Interviewer: The target is a MIP18 family-like domain-containing protein from Chloroflexota, possibly just one domain of it: MSLEATLREQILLRLVQVIDPETGVDVLRMQLVEDLEVDEATGTVSYRFRPSSPLCPLALSLATDIKHAIAGIPGVHQQHITVTNYVRAEDLTQIINQDEA

The starting minibinder is: SNSAKLRRENMRILRRLNRQIERAIENAEEKGDEELKKEHKELADEMVETFEKYFIAQGISKKMIKALKKLLKEILEEQFEVLKEAVKRANQ

This is the structural model for those sequences.
């Protein structure tokens, strides 16, 4: 209906360009981004990042790739990321949620 | 250096780690703990170096890079423990 993309649609368009290096398939098709919630009024984006393998070291770079892809969208001001299904989920969650400035 | 080039390098290292695990299982009685430890350490060191270059090229802050490198080293130690357990099961 809308001719202009919503913030959620813009996020999805950016995420299809982020490739899981284990499979060569984008993170959305691989279902690595779950429970995406977008508060367009505040520009707050929340989601779970579920690595495809619970011990894969490449999860670290993929988490930063996802965060940067979303952060580049005008109107996104804050992200709340929860890492799941990972041996160091809590540690990566704390690291990736740090301010980037 | 290019983020795509560094991502491909990380993929090569991951595939080498996976092949190390496969060979250890296939030749379970052949490799001792010292040989497995040495091979894992060499690959782990390569991966830490490659990840650091990738994060720098991505423009990630020095503070976050330091935290990610520490976490990566811990994850790679966990992978070594998984490798040792896989070899142990293959040997019965």
């Amino acid at each position: 209906m809308s001719l202009e993309a919503t913030l959620r649609e813009q996020i999805l368009l950016r995420l299809v360009q982020v490739i899981d290096p284990e499979t060569g398939v984008d993170v959305l098709r691989m279902q690595l981004v779950e429970d995406l919630e977008v508060d367009e009024a505040t520009g707050t984006v929340s989601y779970r990042f579920r690595p495809s393998s619970p011990l894969c070291p490449l999860a670290l770079s993929l988490a930063t790739d996802i965060k940067h892809a979303i952060a580049g969208i005008p109107g996104v001001h804050q992200q709340h990321i929860t890492v799941t299904n990972y041996v160091r989920a809590e540690d990566l969650t704390q690291i990736i949620n740090q301010d980037e400035a | 250096s290019n983020s795509a080039k560094l991502r491909r390098e990380n993929m090569r290292i991951l595939r080498r780690l996976n092949r190390q695990i496969e060979r250890a299982i296939e030749n379970a009685e052949e490799k001792g703990d010292e040989e497995l430890k040495k091979e894992h350490k060499e690959l782990a060191d390569e991966m830490v170096e490659t990840f650091e270059k990738y994060f720098i090229a991505q423009g990630i802050s020095k503070k976050m890079i330091k935290a990610l490198k520490k976490l990566l080293k811990e994850i790679l130690e966990e992978q070594f423990e998984v490798l040792k357990e896989a070899v142990k099961r293959a040997n019965q």

Designer: All structures and binding changes here are computed predictions, unconfirmed by measurement.

Interviewer: Could you tell me whether Y54R+I75F+Q79Y makes this a weaker binder?

Designer: Not weaker, just about equivalent in the prediction, so the start remains the running best. In helix 2, Arg54 replaces a hydrogen bond to the target's Asp65 with a salt bridge, while the binder's Arg7 loses its own. In helix 3, both new rings reach the target's Leu55 and Pro57, but give up a Leu60 contact and a backbone hydrogen bond. Gains and losses may cancel.

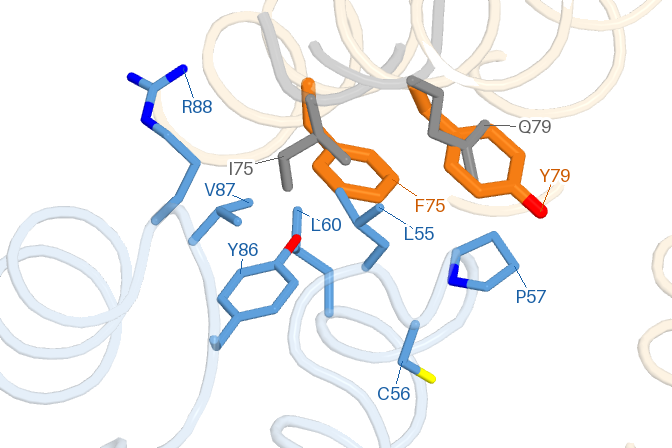
I75F and Q79Y near the target's Leu55, Pro57 and Tyr86, with old side chains gray, new ones orange and target residues blue. Throughout, dashed lines are the polar contacts of just the one model drawn; only those that persist from model to model count as bonds in the text.

Interviewer: L14V+I75L: keep or toss, binding-wise?

Designer: Either, as predicted binding barely moves, so the start stays. The shorter Val14 in helix 1 retains the target's Leu58 but loses Pro57. Leu75 still meets the target's Leu60 and Tyr86 and adds Arg88. Both swaps preserve hydrophobic character, which probably explains the tolerance.

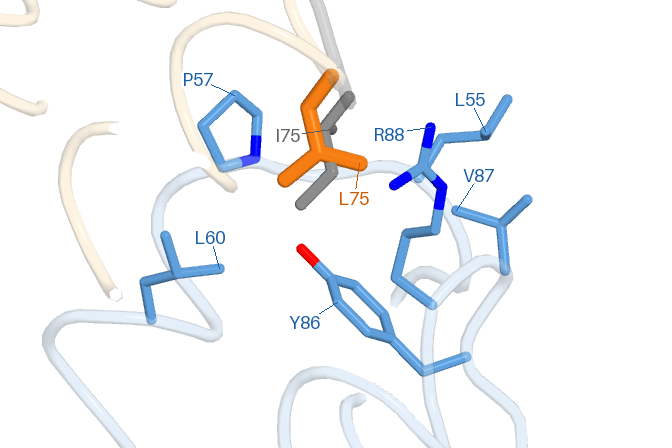
I75L beside the target's Leu60, Tyr86 and Arg88.

Interviewer: Does R7W+L71K+L72I compromise recognition of the target?

Designer: Yes, severely in the prediction, and no reliable bound arrangement emerges. Arg7 had paired with the target's Asp65, and Leu72 touched Pro57. Leu71 nestled among the target's Leu60, Leu92 and Ile95, where a charged lysine could be costly, though it isn't tested alone.

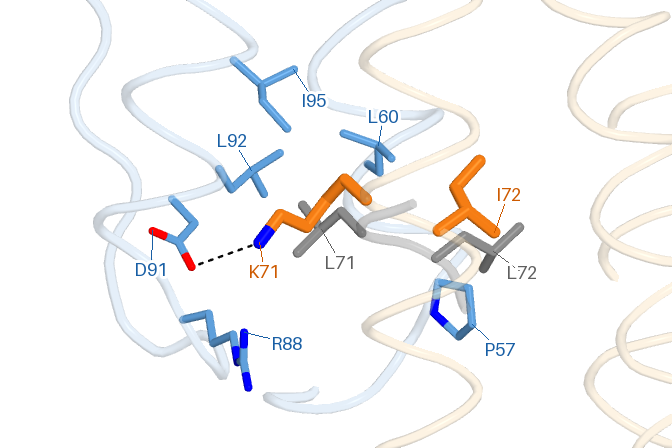
L71K and L72I with the target's Pro57, Leu60, Leu92 and Ile95.

Interviewer: Would F55L+L68A+V82L make it a weaker binder?

Designer: Yes, a far weaker one, as modelled. The binder's Phe55 rested on the target's Ser61, and Leu68 on Leu60 and Ile95; their smaller replacements only graze the surface. The binder's Phe51 also leaves Pro57 and Leu58. Leu82's closer fit against the target's Leu55 apparently cannot compensate.

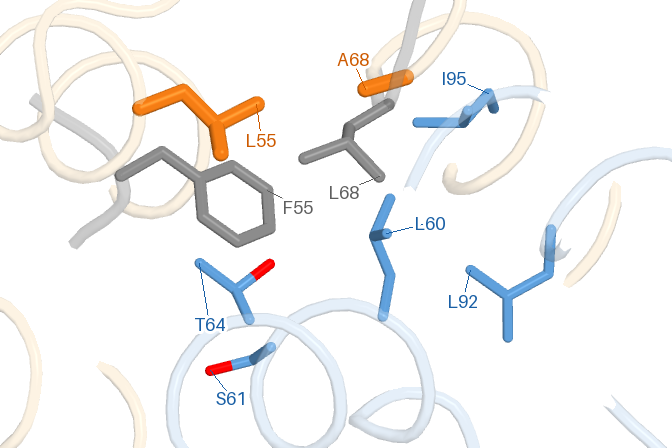
L68A and F55L facing the target's Leu60, Ser61, Thr64 and Ile95.

Interviewer: Keep or toss R7I+I75V?

Designer: Either; computed binding is about the same, and the start stands. Ile7 cannot form the salt bridge to the target's Asp65, suggesting that it is dispensable. Val75 keeps the target's Tyr86 and trades Leu60 for Pro57.

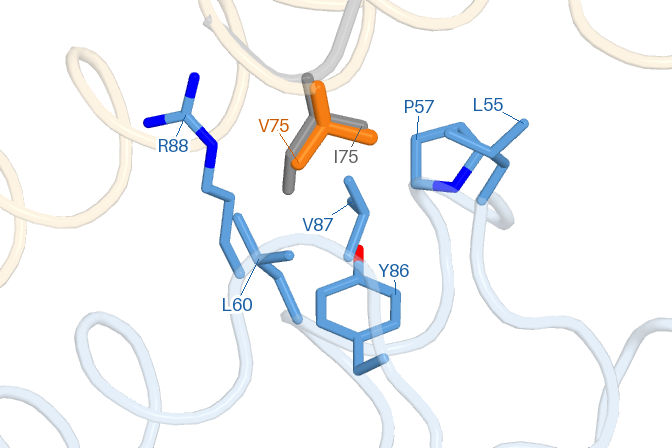
I75V near the target's Pro57, Leu60 and Tyr86.

Interviewer: Does E78D+Q79A compromise recognition?

Designer: No, predicted recognition improves, and this variant becomes the running best. In helix 3, the shorter Asp78 preserves the salt bridge to the target's Arg88 and adds contact with Val87. Ala79 gives up the hydrogen bond to the backbone of the target's Leu55. Trimming both side chains may let the binder settle better, since its Gln58 gains contacts with Thr64 and His68, but neither substitution can take sole credit.

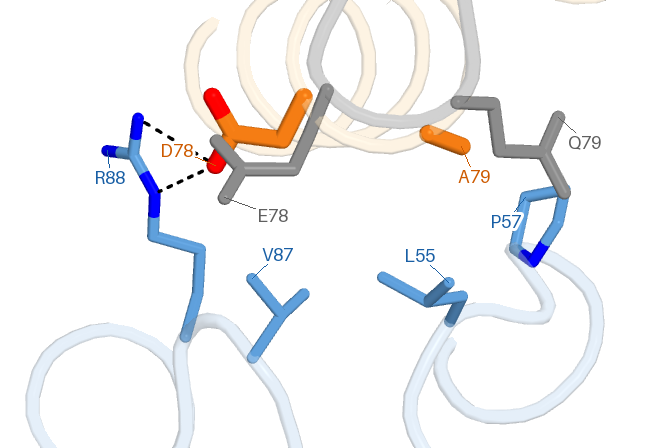
E78D and Q79A beside the target's Leu55, Val87 and Arg88.

Interviewer: I wonder whether I21A+M47W+E74K weakens binding.

Designer: Yes, it is predicted to be weaker. The binder's position 21 makes no steady target contact either way. Trp47 in helix 2 extends from the target's Pro57 to Leu58. Lys74 removes a repulsion with the target's Asp91, but puts a positive charge against Arg88, where Glu74 had a salt bridge. That exchange may be unfavorable.

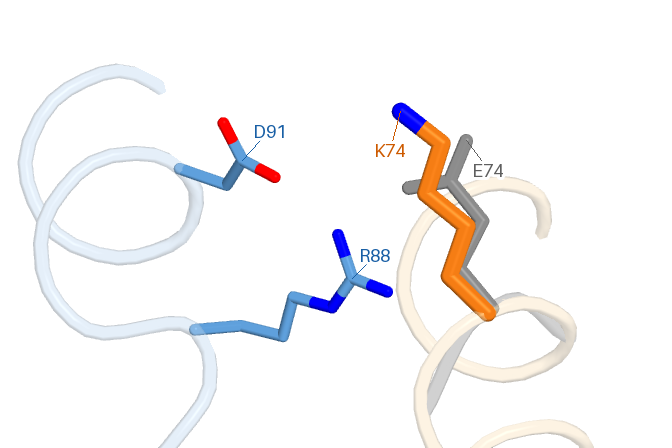
E74K with the target's Arg88 and Asp91.

Interviewer: I60H+L68K+L71P: keep or toss?

Designer: Toss; predicted binding falls sharply, with no trustworthy pose. Ile60, in the binder's loop, lay against the target's Thr64, and both leucines met Ile95. Lysine brings charge to that hydrophobic patch, and proline probably disrupts helix 3.

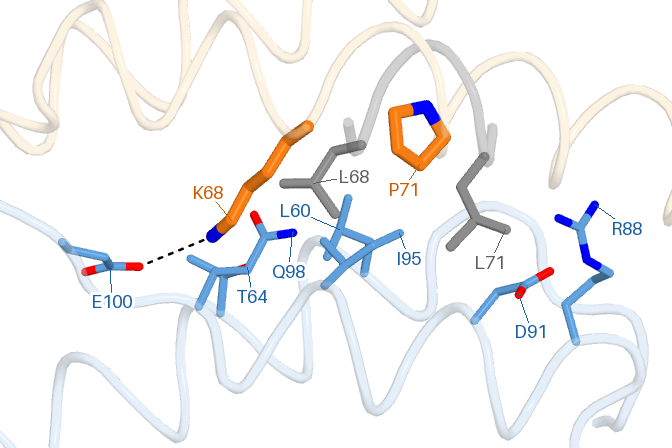
L68K and L71P near the target's Leu60, Arg88 and Ile95.

Interviewer: Is recognition compromised by M47W+Q58K?

Designer: Yes, heavily, according to the prediction. Trp47 again reaches the target's Pro57 and Leu58. The binder's Gln58 hydrogen-bonded to Thr64 and Asp65, whereas Lys58 forms a salt bridge to Asp65 and abandons Thr64. An amide both donates and accepts hydrogen bonds, which may suit this spot better, though the tryptophan could share the blame.

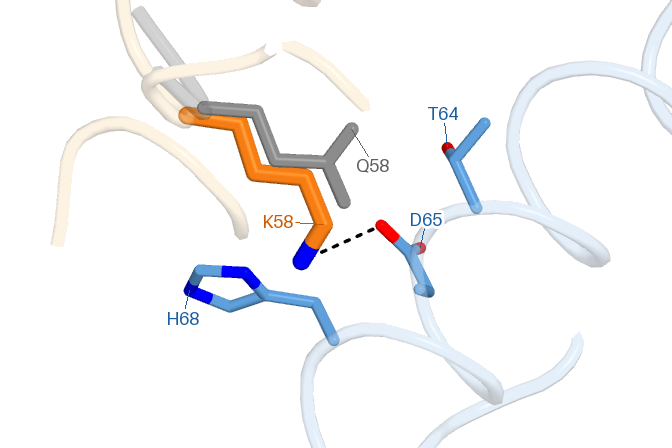
Q58K facing the target's Thr64, Asp65 and His68.

Interviewer: Might F51Y+L68V+L72Y give a weaker binder?

Designer: Yes, much weaker in the model, which finds no dependable placement. The binder's Phe51 covered the target's Pro57, Leu58 and Ser61, Leu68 met Ile95, and Leu72 met Leu60. Adding polar bulk while shortening residue 68 could spoil this closely fitted core.

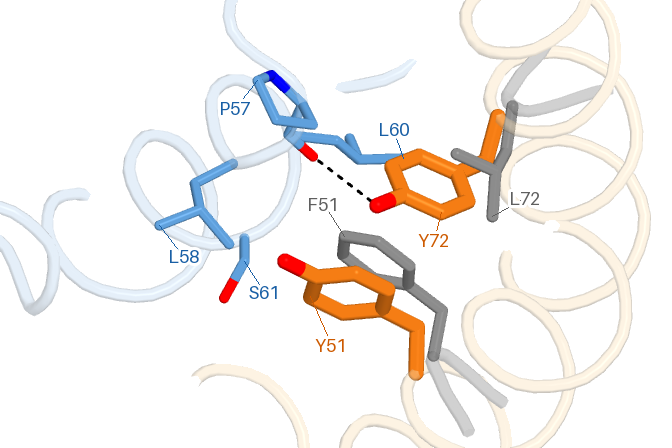
F51Y and L72Y with the target's Pro57, Leu58, Leu60 and Ser61.

Interviewer: Binding-wise, keep or toss I60E+E74D?

Designer: Toss; computed binding worsens. Asp74 retains the salt bridge to the target's Arg88. Glu60 exchanges packing against the target's Thr64 for a hydrogen bond to His68, and the binder's Gln58 loses part of its hold on Thr64. I suspect that loosening around Thr64 matters more.

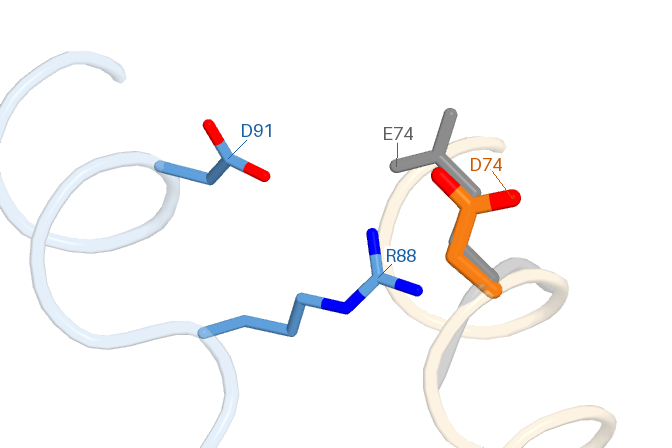
E74D beside the target's Arg88 and Asp91.

Interviewer: Does F51Y+L72I compromise recognition?

Designer: Yes, the predicted loss is large. Ile72 still touches the target's Leu60, and Tyr51 keeps the ring's contacts while adding hydrogen bonds to the backbone of Pro57 and Leu58. Yet the binder's Gln58 and Ile75 lose contacts. Accommodating the hydroxyl may shift the binder, although isoleucine's poorer fit to a helix could contribute.

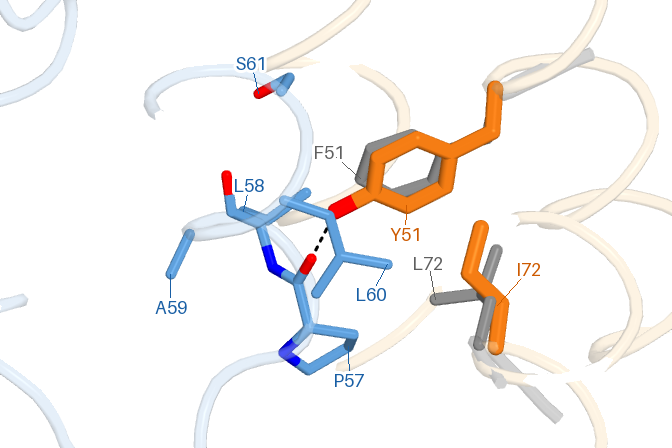
F51Y and L72I against the target's Pro57, Leu58 and Leu60.

Interviewer: Can you tell me if M47K+M64Y+I75M weakens the binder?

Designer: Yes, greatly in the prediction, leaving no credible pose. Met47 touched the target's Pro57, Ile75 spanned Pro57, Leu60 and Tyr86 through Arg88, and Met64 in helix 3 lay along Ile95, Ile96, Gln98 and Glu100. A charge at 47 or a rigid ring at 64 could be responsible.

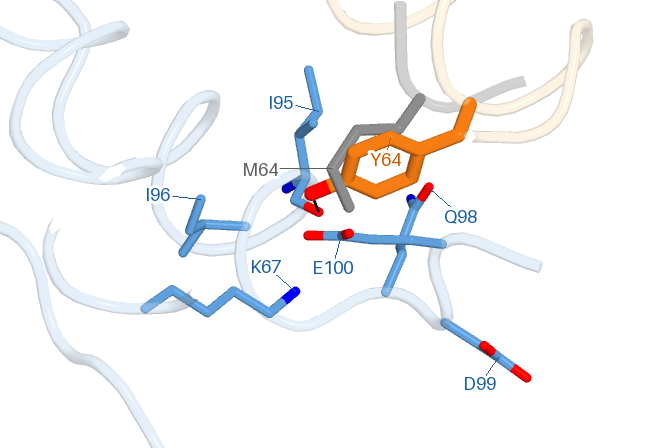
M64Y near the target's Ile95, Ile96, Gln98 and Glu100.

Interviewer: R15K+L72D+E74F: keep or toss?

Designer: Keep; predicted binding improves, making this the running best. Phe74 loses the salt bridge to the target's Arg88 but still lies against it, as aromatic rings often do with arginine, and the repulsion with Asp91 disappears. Lys15 stays on the target's Pro21 without the backbone hydrogen bond. Asp72 still touches Leu60, and the contacts don't explain why a charge is tolerated there. The binder's Phe51 and Leu71 also gain Leu60. Phe74 is a plausible contributor, but isn't isolated.

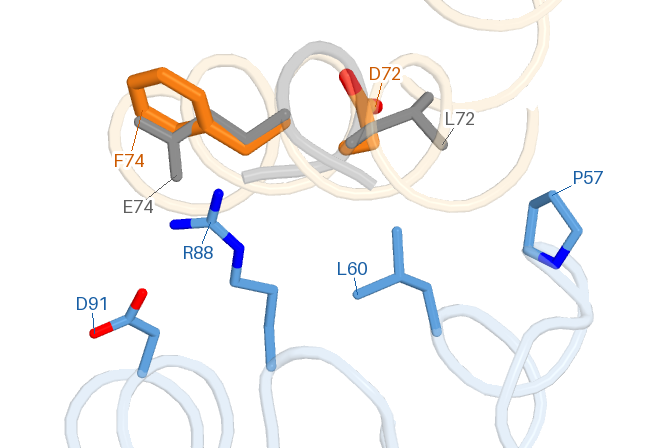
E74F and L72D with the target's Leu60, Arg88 and Asp91.

Interviewer: Does recognition suffer with M47W+F74K+I75V?

Designer: Yes, it is predicted to decline. Lys74 puts like charge beside the target's Arg88, and Val75 no longer reaches Pro57 or Leu60. Trp47 adds the target's Leu58, but the binder's Phe51 and Leu76 leave Pro57, so packing there appears to loosen.

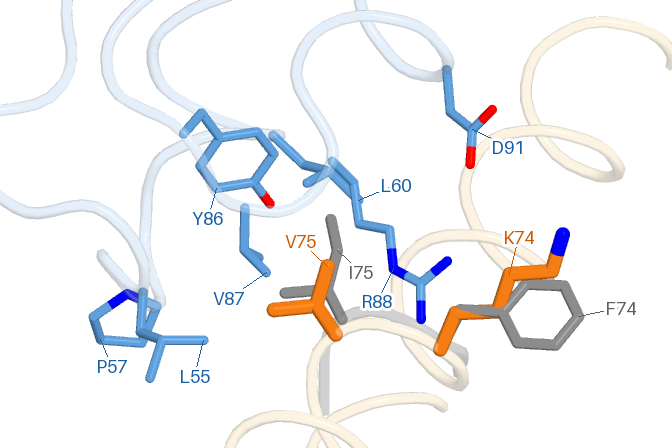
I75V and F74K near the target's Pro57, Leu60 and Arg88.

Interviewer: Would M47W+I60T make a weaker binder?

Designer: Yes, far weaker, as computed. Like glutamate earlier, Thr60 leaves the target's Thr64 to hydrogen-bond with His68. Trp47 again covers the target's Pro57 and Leu58, while the binder's Phe51 loses Pro57 and Leu14 loses Leu58. The large ring may crowd its neighbors.

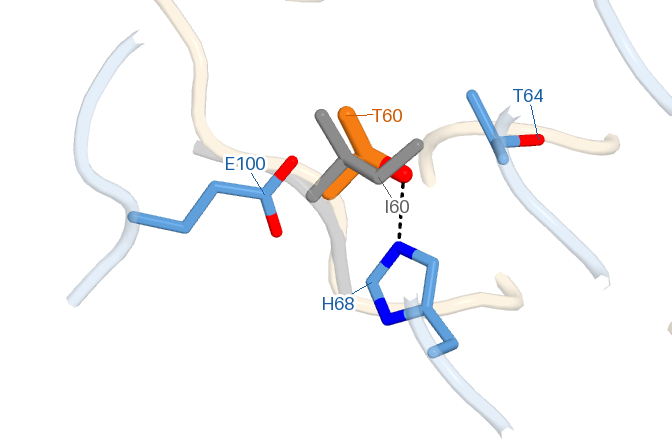
I60T beside the target's Thr64 and His68.

Interviewer: Keep or toss R7M+K84L?

Designer: Toss; predicted binding drops steeply. Neither original residue had a steady target contact in the running best. Met7 now meets the target's Pro21, while Leu84 stays clear. The binder's Lys15 loses Pro21, and Phe51 loses Pro57 and Leu60, hinting at a shifted pose, but the substituted residues' contacts don't explain so large a drop.

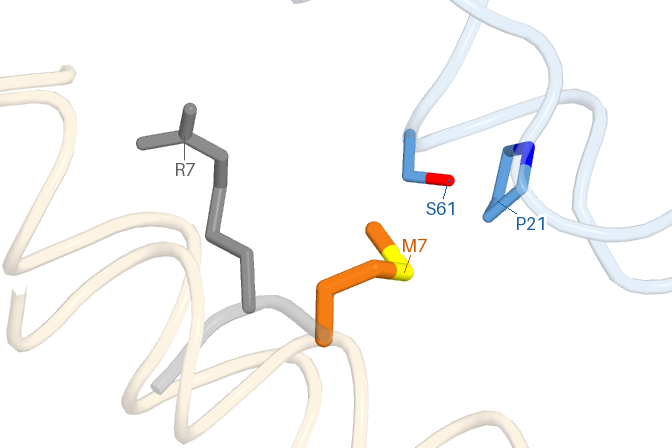
R7M near the target's Pro21 and Ser61, with the old binder laid onto the new pose.

Interviewer: Which design is best overall?

Designer: The one carrying R15K+L72D+E74F+E78D+Q79A, predicted to bind better than the start: SNSAKLRRENMRILKRLNRQIERAIENAEEKGDEELKKEHKELADEMVETFEKYFIAQGISKKMIKALKKLDKFILEDAFEVLKEAVKRANQ

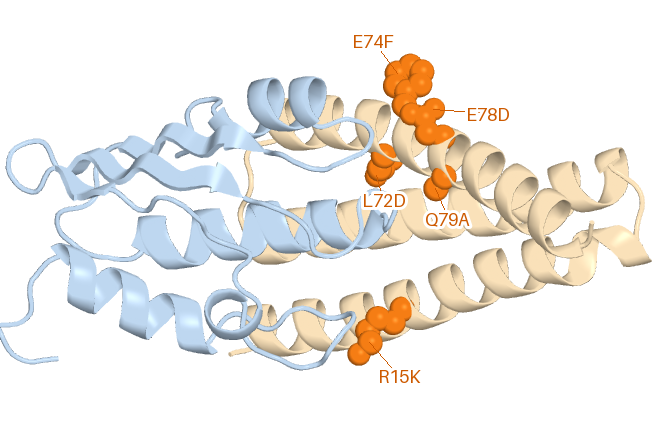
The whole final complex, with the target pale blue, the binder pale orange and side chains that differ from the start as orange spheres.

Interviewer: What does this target want from a binder?

Designer: The predictions favor a hydrophobic core over the target's Pro57, Leu58, Leu60 and Ile95, supplied by the binder's Met47, Phe51, Phe55, Met64, Leu68, Leu71 and Ile75. Position 75 seems to accept several hydrophobic shapes. Around the target's Thr64 and Asp65, they favor hydrogen bonds from Tyr54 and Gln58, with nonpolar Ile60 alongside. Near the target's Arg88, they favor an aromatic ring at 74 and a short acid at 78, followed by a small residue at 79.

They argue against tryptophan at 47, tyrosine at 51, lysine at 58 or 74, polar residues at 60, shrinking or charging 68, and lysine or proline at 71. Every substitution came in company, so these are inferences. Across the variants, a new hydrogen bond or salt bridge rarely makes up for disturbed packing in the predictions.